The target is the NIF system FeS cluster assembly NifU C-terminal domain-containing protein from Thermoprotei.

Target sequence: MLKGKVKVAVELYNRYHSPEAHAELVKLDSGTLTVRFSGSFCRTCGINDWVEDFKYVLESLGVDAELERVIEPSDLQEEFRLGIFKIKHISIR

Starting minibinder sequence: SDELRREASRLLEEMERLAEEMRADPGLRDDYAQYAYTARRVKGMMRRPDFDEMLAAILIFKLPHLIERMREILAAR

The predicted pose of the binder on its target:
Amino acid sequence: MLKGKVKVAVELYNRYHSPEAHAELVKLDSGTLTVRFSGSFCRTCGINDWVEDFKYVLESLGVDAELERVIEPSDLQEEFRLGIFKIKHISIR
Amino acid sequence: SDELRREASRLLEEMERLAEEMRADPGLRDDYAQYAYTARRVKGMMRRPDFDEMLAAILIFKLPHLIERMREILAAR
Repeated sequence: MLKGKVKVAVELYNRYHSPEAHAELVKLDSGTLTVRFSGSFCRTCGINDWVEDFKYVLESLGVDAELERVIEPSDLQEEFRLGIFKIKHISIR
Repeated sequence: SDELRREASRLLEEMERLAEEMRADPGLRDDYAQYAYTARRVKGMMRRPDFDEMLAAILIFKLPHLIERMREILAAR
């Protein structure tokens, strides 16, 4: 099921990117997935690449998704980003 | 598994080869820096004691996308 695969993706992402980035599921609704990424990666170049990596984690689990948007916190001192992903296709793998 | 690790290694080697081609072109200095850094991070990840077939699978999906982008950049010179 999609939600189960998303939870596994969060765990894998955190194995892959800890301690610089920590992902947590915020919302999954009508094929739109919102994930919060927090950590010191926000102080690096290429912040969007760290968020985009969640797409590749999903793909490794058979979930075809696109990163639609990266949302910055309104308070610039907060070290997180929201990634908005659109689920395109789910396959058995 | 050794198969996924070997494939990830082949993809990383191709990425490194493309990065060296970027290094030879002064107009691609920033691209070289970006992709060389990424390749070093991938290599470091593959050396982690907890690297396994699940992490390798992520690289199998990630690295071809990066290679495609690098080839597009080089072709646009």

Every binding outcome here is computed from a predicted structure, and nothing is measured.

## Design 1: H65→S

Binder H65, in helix 3, rests against target Y56. What does a swap to serine do?

Result: Predicted affinity is higher than for the starting binder, and this design becomes the incumbent, the best so far and the basis for further swaps. S65 still lies against target Y56 and adds a hydrogen bond to it, which probably explains the gain. Binder R69 also ends up near target K55, another positive charge.

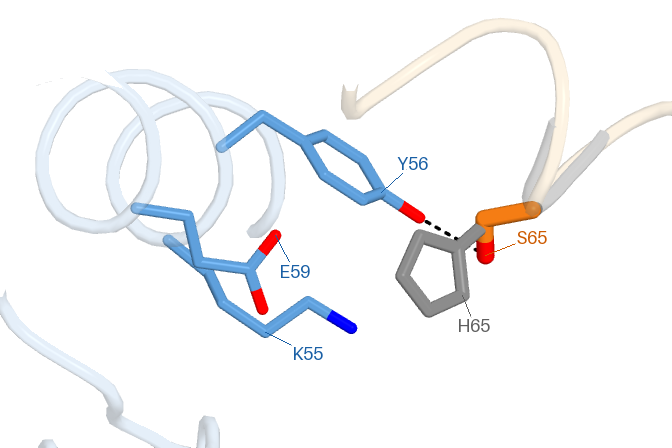
H65→S near target K55, Y56 and E59, with the old side chain gray, the new one orange and target residues blue. These views use one predicted model apiece and draw its polar contacts as dashes; some don't hold up in repeat predictions, and the text doesn't count them.

## Design 2: K62→N

In helix 3, binder K62 forms a salt bridge with target D53, hydrogen-bonds to target Y16 and lies along target D53 and Y56. How does asparagine compare?

Result: Predicted affinity is far lower, so the incumbent stays. The model cannot place this binder reliably. Asparagine is shorter than lysine and uncharged, so it probably gives up both the reach and the charge that suit target D53.

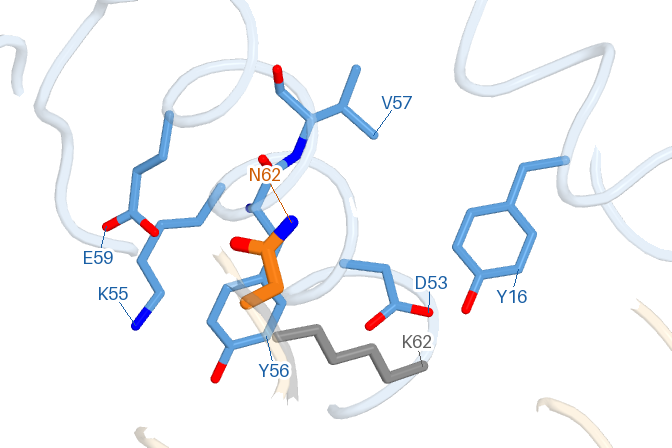
K62→N laid onto the earlier design's pose, with target Y16, D53 and Y56.

## Design 3: L55→F and L59→E

Binder L55 contacts target L12, R15 and Y16, while binder L59, also in helix 3, only grazes target Y16. What follows when they become phenylalanine and glutamate, respectively?

Result: The pair is dropped, with much lower predicted affinity and no dependable binding arrangement. A bulky ring may crowd the interface, or a charge may be poorly tolerated in place of leucine, but the two effects cannot be separated.

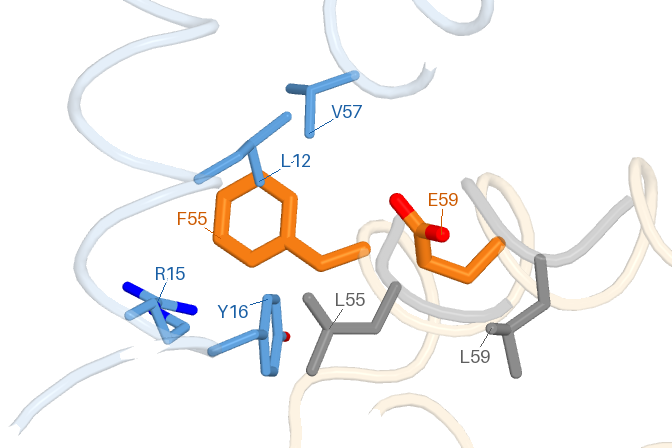
L55→F and L59→E with target L12, R15, Y16 and V57.

## Design 4: R48→Q and F61→L

Binder loop residue R48 hydrogen-bonds to the backbone of target R15 and Y16, and binder F61 in helix 3 sits against target E59 and S60. How do glutamine and leucine fare in their places?

Result: Predicted affinity is far lower, and neither swap is kept. Q48 has no lasting contact with the target, whereas L61 retains both neighbors. Among other shifts, binder R41 gains a bond to the target Y16 backbone and binder I58 loses contact with target Y56. The lost loop bonds are a plausible cause, though this pair alone cannot establish that.

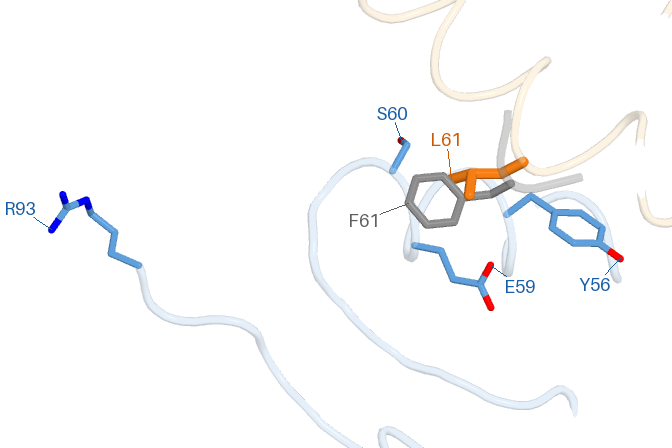
F61→L with target Y56, E59, S60 and R93.

## Design 5: I58→L

Binder I58, in helix 3, nestles among target L12, Y16, Y56 and V57. What happens with its isomer, leucine?

Result: The incumbent holds, as predicted affinity is much lower. No reliable complex emerges. Leucine is just as large and similarly hydrophobic but branches farther from the backbone, which suggests that this nonpolar patch is selective about shape.

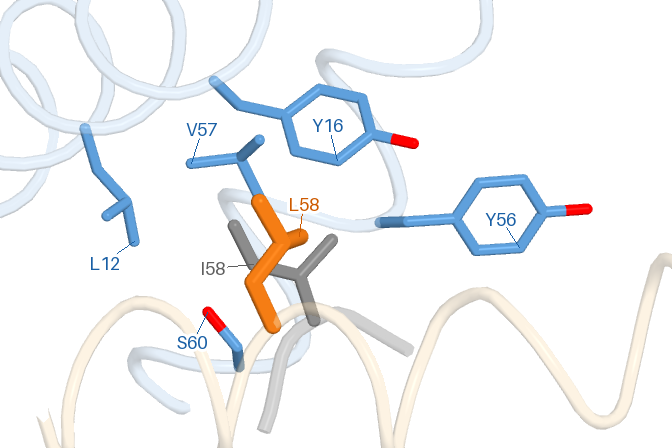
I58→L with target L12, Y16, Y56 and V57.

## Design 6: A56→V

Binder A56 lies in helix 3 and has no consistent contact with the target. What is the effect of valine here?

Result: Valine gives far lower predicted affinity and is discarded. The binder's placement becomes uncertain, and interface contacts do not explain why. One possibility is that valine, bulkier and less favorable in helices than alanine, disturbs the binder's own fold.

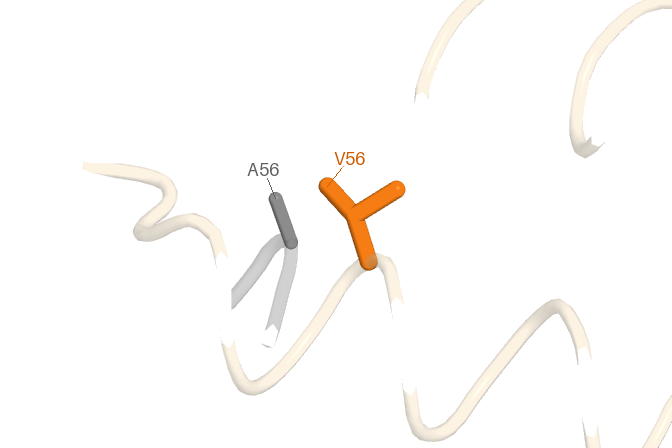
A56→V, with no target residue close enough to be drawn.

## Design 7: R48→Q

From the binder's loop, R48 donates hydrogen bonds to the backbone of target R15 and Y16. What does glutamine do as the only swap?

Result: Predicted affinity is much lower, leaving the incumbent in place. Q48 makes no sustained target contact, and binder R41 loses its hydrogen bond to target H17. This swap alone is thus enough for a loss like that of design 4. Glutamine can donate hydrogen bonds too, but is probably too short to reach the target backbone.

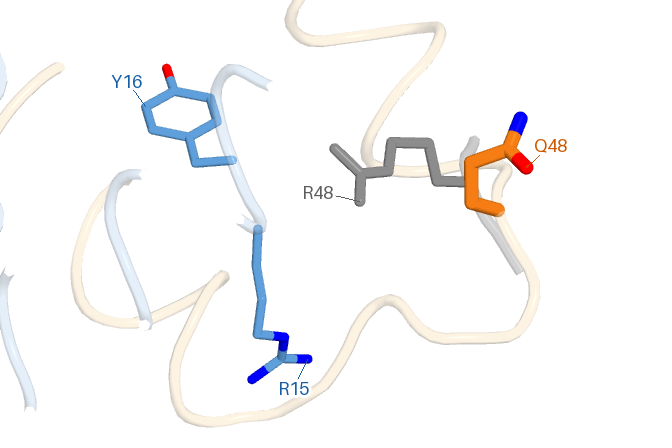
R48→Q with target R15 and Y16.

## Design 8: R69→Y

Binder R69, in helix 3, makes a salt bridge with target E52 and a hydrogen bond to target Y56, while sitting near positively charged target K55. How does tyrosine compare?

Result: With higher predicted affinity, this design becomes the incumbent. Y69 only brushes target E52 and K55. Elsewhere, binder Y37 gains contact with target C45 and G46 and a hydrogen bond to target W50. Binder Q34 and R41 lose hydrogen bonds to target D49 and H17, respectively, and binder M45 leaves target Y16. The gain may reflect relief of charge repulsion, the new seating of helix 2, or both.

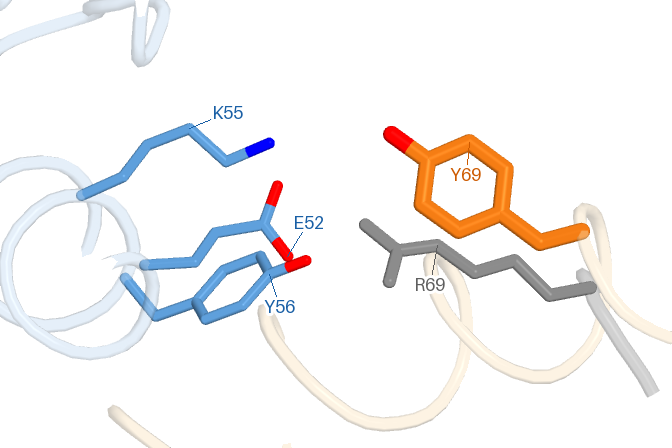
R69→Y with target E52, K55 and Y56.

## Design 9: F61→L

In the incumbent's helix 3, F61 lies across target Y56, E59 and S60. What does leucine do on its own?

Result: Predicted affinity is essentially unchanged, and the incumbent keeps phenylalanine. L61 retains contact with target E59 and S60 but not target Y56. A smaller hydrophobic side chain apparently covers this surface adequately, which further points to R48→Q as the problem in design 4.

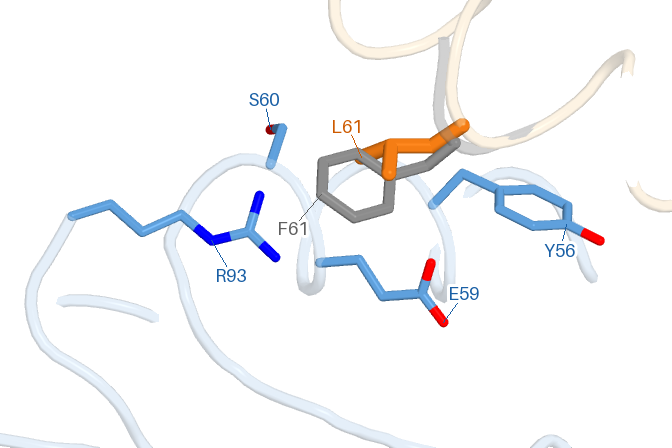
F61→L beside target Y56, E59, S60 and R93.

## Design 10: L55→W

Binder L55, in helix 3, now leans on target Y16. What comes of swapping in tryptophan?

Result: The swap is rejected because predicted affinity is far lower. W55 touches target Y16 and H17, but binder R48 loses its bonds to the backbone of target R15 and Y16, along with its packing against the latter. The large ring seems to gain its extra contact by displacing more valuable ones.

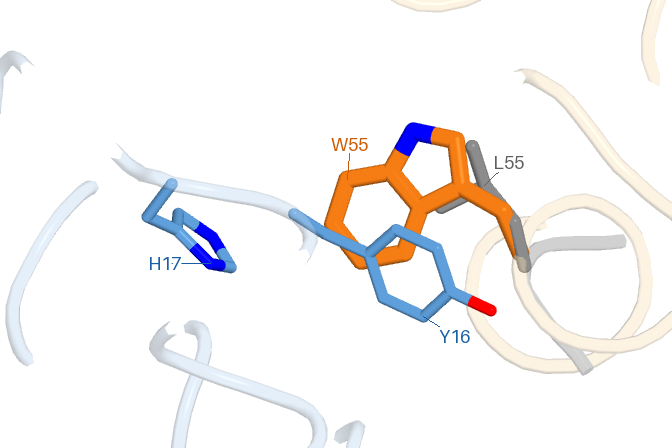
L55→W with target Y16 and H17.

## Design 11: I58→Q

Target Y16, Y56 and V57 surround I58 of the binder's helix 3. How does glutamine fare there?

Result: Predicted affinity is much lower, so isoleucine stays. The model finds no convincing way to dock the binder. Burying a polar amide among these largely nonpolar side chains is probably costly, and together with the leucine result this suggests that both hydrophobicity and shape matter.

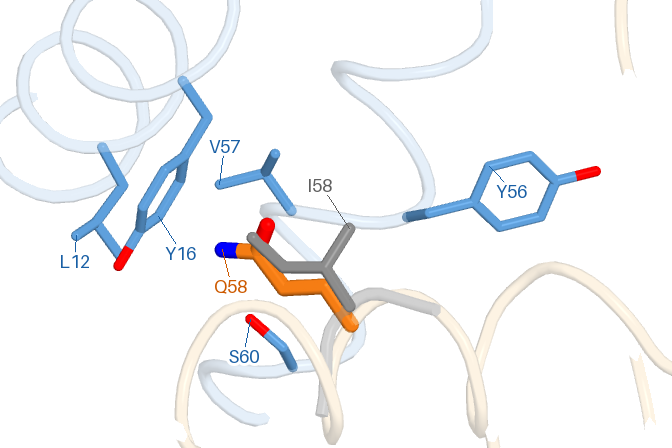
I58→Q laid onto the earlier design's pose, with target L12, Y16, Y56 and V57.

## Design 12: T38→R and L55→D

Binder T38, in helix 2, touches and hydrogen-bonds to target D49, while binder L55 in helix 3 meets target Y16. What happens with arginine at 38 and aspartate at 55?

Result: Far lower predicted affinity leaves the incumbent standing, and the bound arrangement is unresolved. Aspartate would put a charge against an aromatic ring, and arginine may be too long for its site despite complementing target D49 in charge. Either could be responsible.

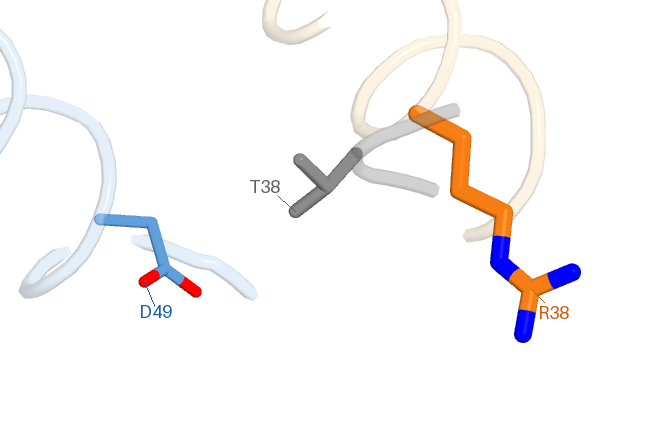
T38→R with target D49.

## Design 13: R48→L

Binder loop residue R48 lies against target Y16 and hydrogen-bonds to the backbone of target R15 and Y16. What is the effect of leucine?

Result: Leucine makes predicted affinity much lower and is not carried forward. No trustworthy complex is obtained. Its side chain cannot form hydrogen bonds, and since glutamine also fares poorly, the position appears to need arginine's combination of length, donor groups and perhaps charge.

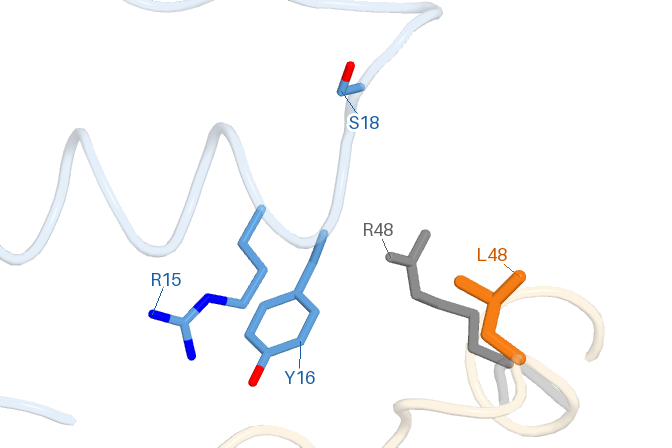
R48→L laid onto the earlier design's pose, with target R15, Y16 and S18.

## Design 14: D52→S and L66→I

Binder D52, in the loop, hydrogen-bonds to target Y16, and binder L66, in helix 3, has only glancing contact with target Y56. How do serine and isoleucine compare?

Result: Predicted affinity is far lower, and both swaps are dropped. The binder has no well-defined position on the target. Serine may fail to reach target Y16, or isoleucine may unsettle helix 3, but neither swap is tested alone.

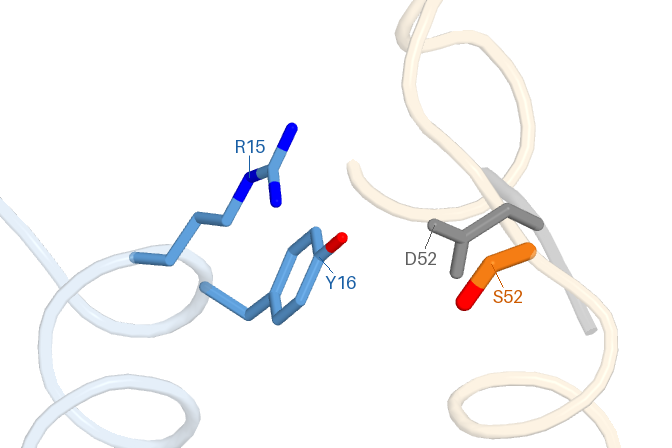
D52→S with target R15 and Y16.

## Design 15: R41→E

In helix 2, binder R41 forms salt bridges with target D49 and D53 and rests on target W50. What follows a swap to glutamate?

Result: The incumbent remains, since predicted affinity is much lower. The prediction settles on no reliable complex. Reversing the charge beside two target aspartates probably turns attraction into repulsion.

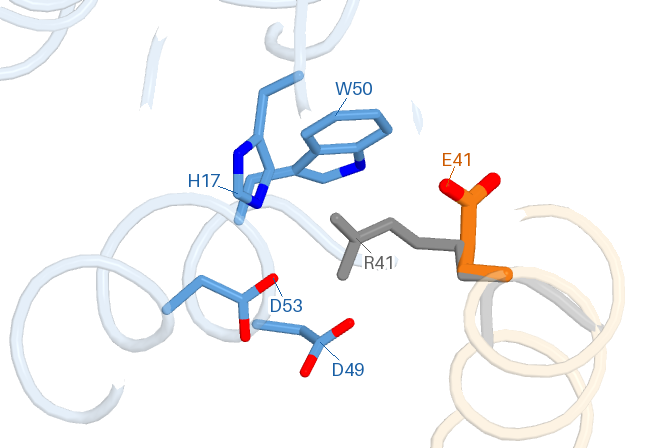
R41→E laid onto the earlier design's pose, with target H17, D49, W50 and D53.

## Design 16: T38→S and D50→N

Binder T38, in helix 2, sits against target D49 and hydrogen-bonds to it, while binder loop residue D50 just skims target R15 and Y16. What do serine at 38 and asparagine at 50 do?

Result: Predicted affinity is higher, and both swaps enter the new incumbent. S38 keeps the bond to target D49, while N50 bonds to the target R15 backbone and settles against target Y16. Binder R48 trades its contacts with target R15 and Y16 for a bond to the target S18 backbone. Binder Y37 adds a hydrogen bond to target T44, and binder M45 returns to target Y16. Asparagine's amide, which can donate hydrogen bonds, may suit this site better than a carboxylate, but neither swap can be credited alone.

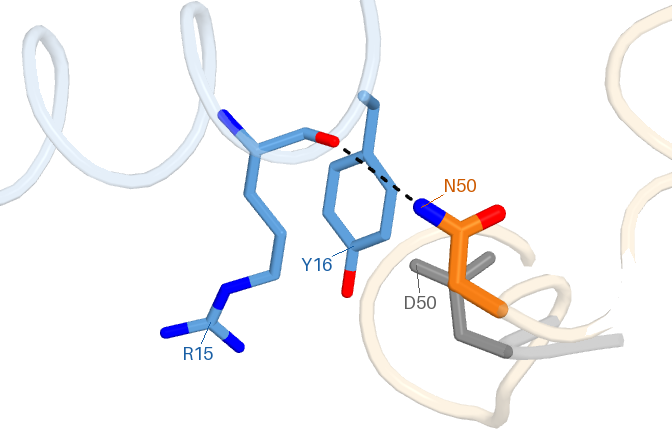
D50→N with target R15 and Y16.

## Design 17: R41→Y and A57→K

Binder R41, in helix 2, pairs with target D49 and D53 and lies on target W50, while binder A57, in helix 3, lightly contacts target S60. How do tyrosine and lysine fare in their places?

Result: Together they give far lower predicted affinity, so the incumbent stays. Y41 still meets target W50 but makes no salt bridges, and K57 touches target S60 and bonds to its backbone. Binder K62 loses a salt bridge with target D49, and binder Y37 its bond to target T44. Lost charge pairing is a likely cause, consistent with R41→E, although A57→K may contribute.

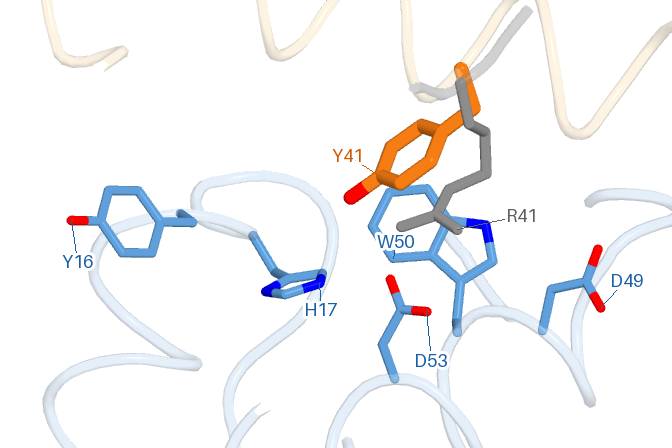
R41→Y with target D49, W50 and D53.

## Design 18: L55→T and F61→L

Along helix 3, binder L55 contacts target Y16, and binder F61 covers target Y56, E59 and S60. What happens with threonine at 55 and leucine at 61?

Result: Predicted affinity is much lower, and the pair is not kept. No dependable placement is found. Because F61→L alone is neutral on an earlier incumbent, suspicion falls on threonine, which may be too small and polar to sit well against target Y16.

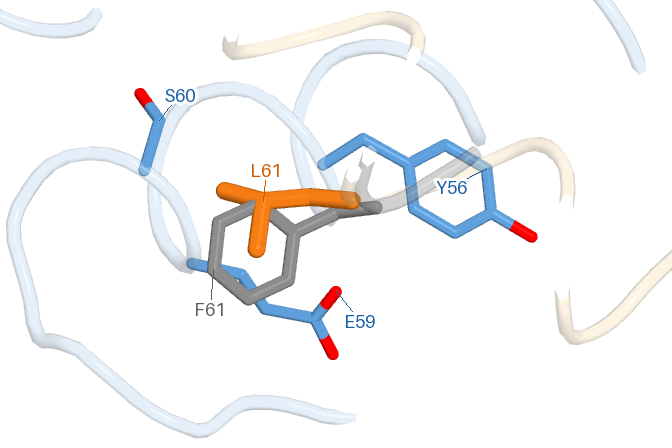
F61→L laid onto the earlier design's pose, with target Y56, E59 and S60.

## What the target wants

Design 16 is the best overall, carrying T38→S, D50→N, H65→S and R69→Y. Its predicted affinity is far higher than the starting binder's, and its interface is modelled with confidence.

Final sequence: SDELRREASRLLEEMERLAEEMRADPGLRDDYAQYAYSARRVKGMMRRPNFDEMLAAILIFKLPSLIEYMREILAAR

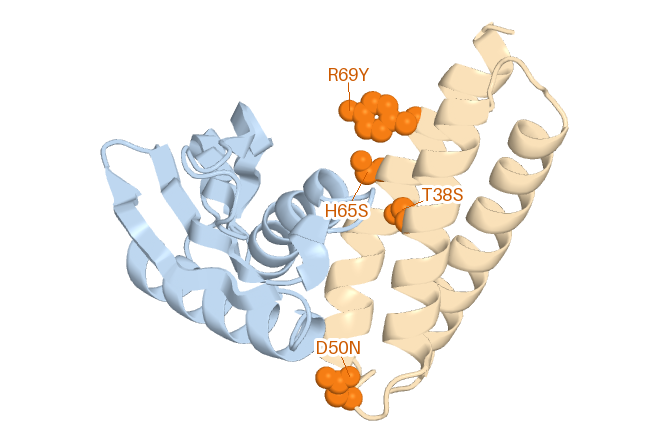
The final complex, with the target pale blue, the binder pale orange and side chains that differ from the start as orange spheres.

The predictions favor long, positive side chains at binder R41 and K62, facing target D49 and D53. They also favor closely fitted hydrophobic residues: binder L55 against target Y16, and binder I58 among target Y16, Y56 and V57. Binder position 61 is more tolerant, accepting phenylalanine or leucine.

Around this center, the favored binder hydrogen-bonds to the target backbone through R48 and N50, with R48 also pairing with target E20. Binder Y37 bonds to target T44 and W50, while binder S38, D52 and S65 bond to target D49, Y16 and Y56, respectively. Near target K55, neutral tyrosine is preferred to arginine at binder position 69.

In the binder, the predictions argue against removing the positive side chains at 41, 48 or 62, changing the shape or polarity of I58, and putting tryptophan at 55 or valine at 56. Phenylalanine, aspartate and threonine at 55 also look unfavorable, though that evidence comes only from paired swaps.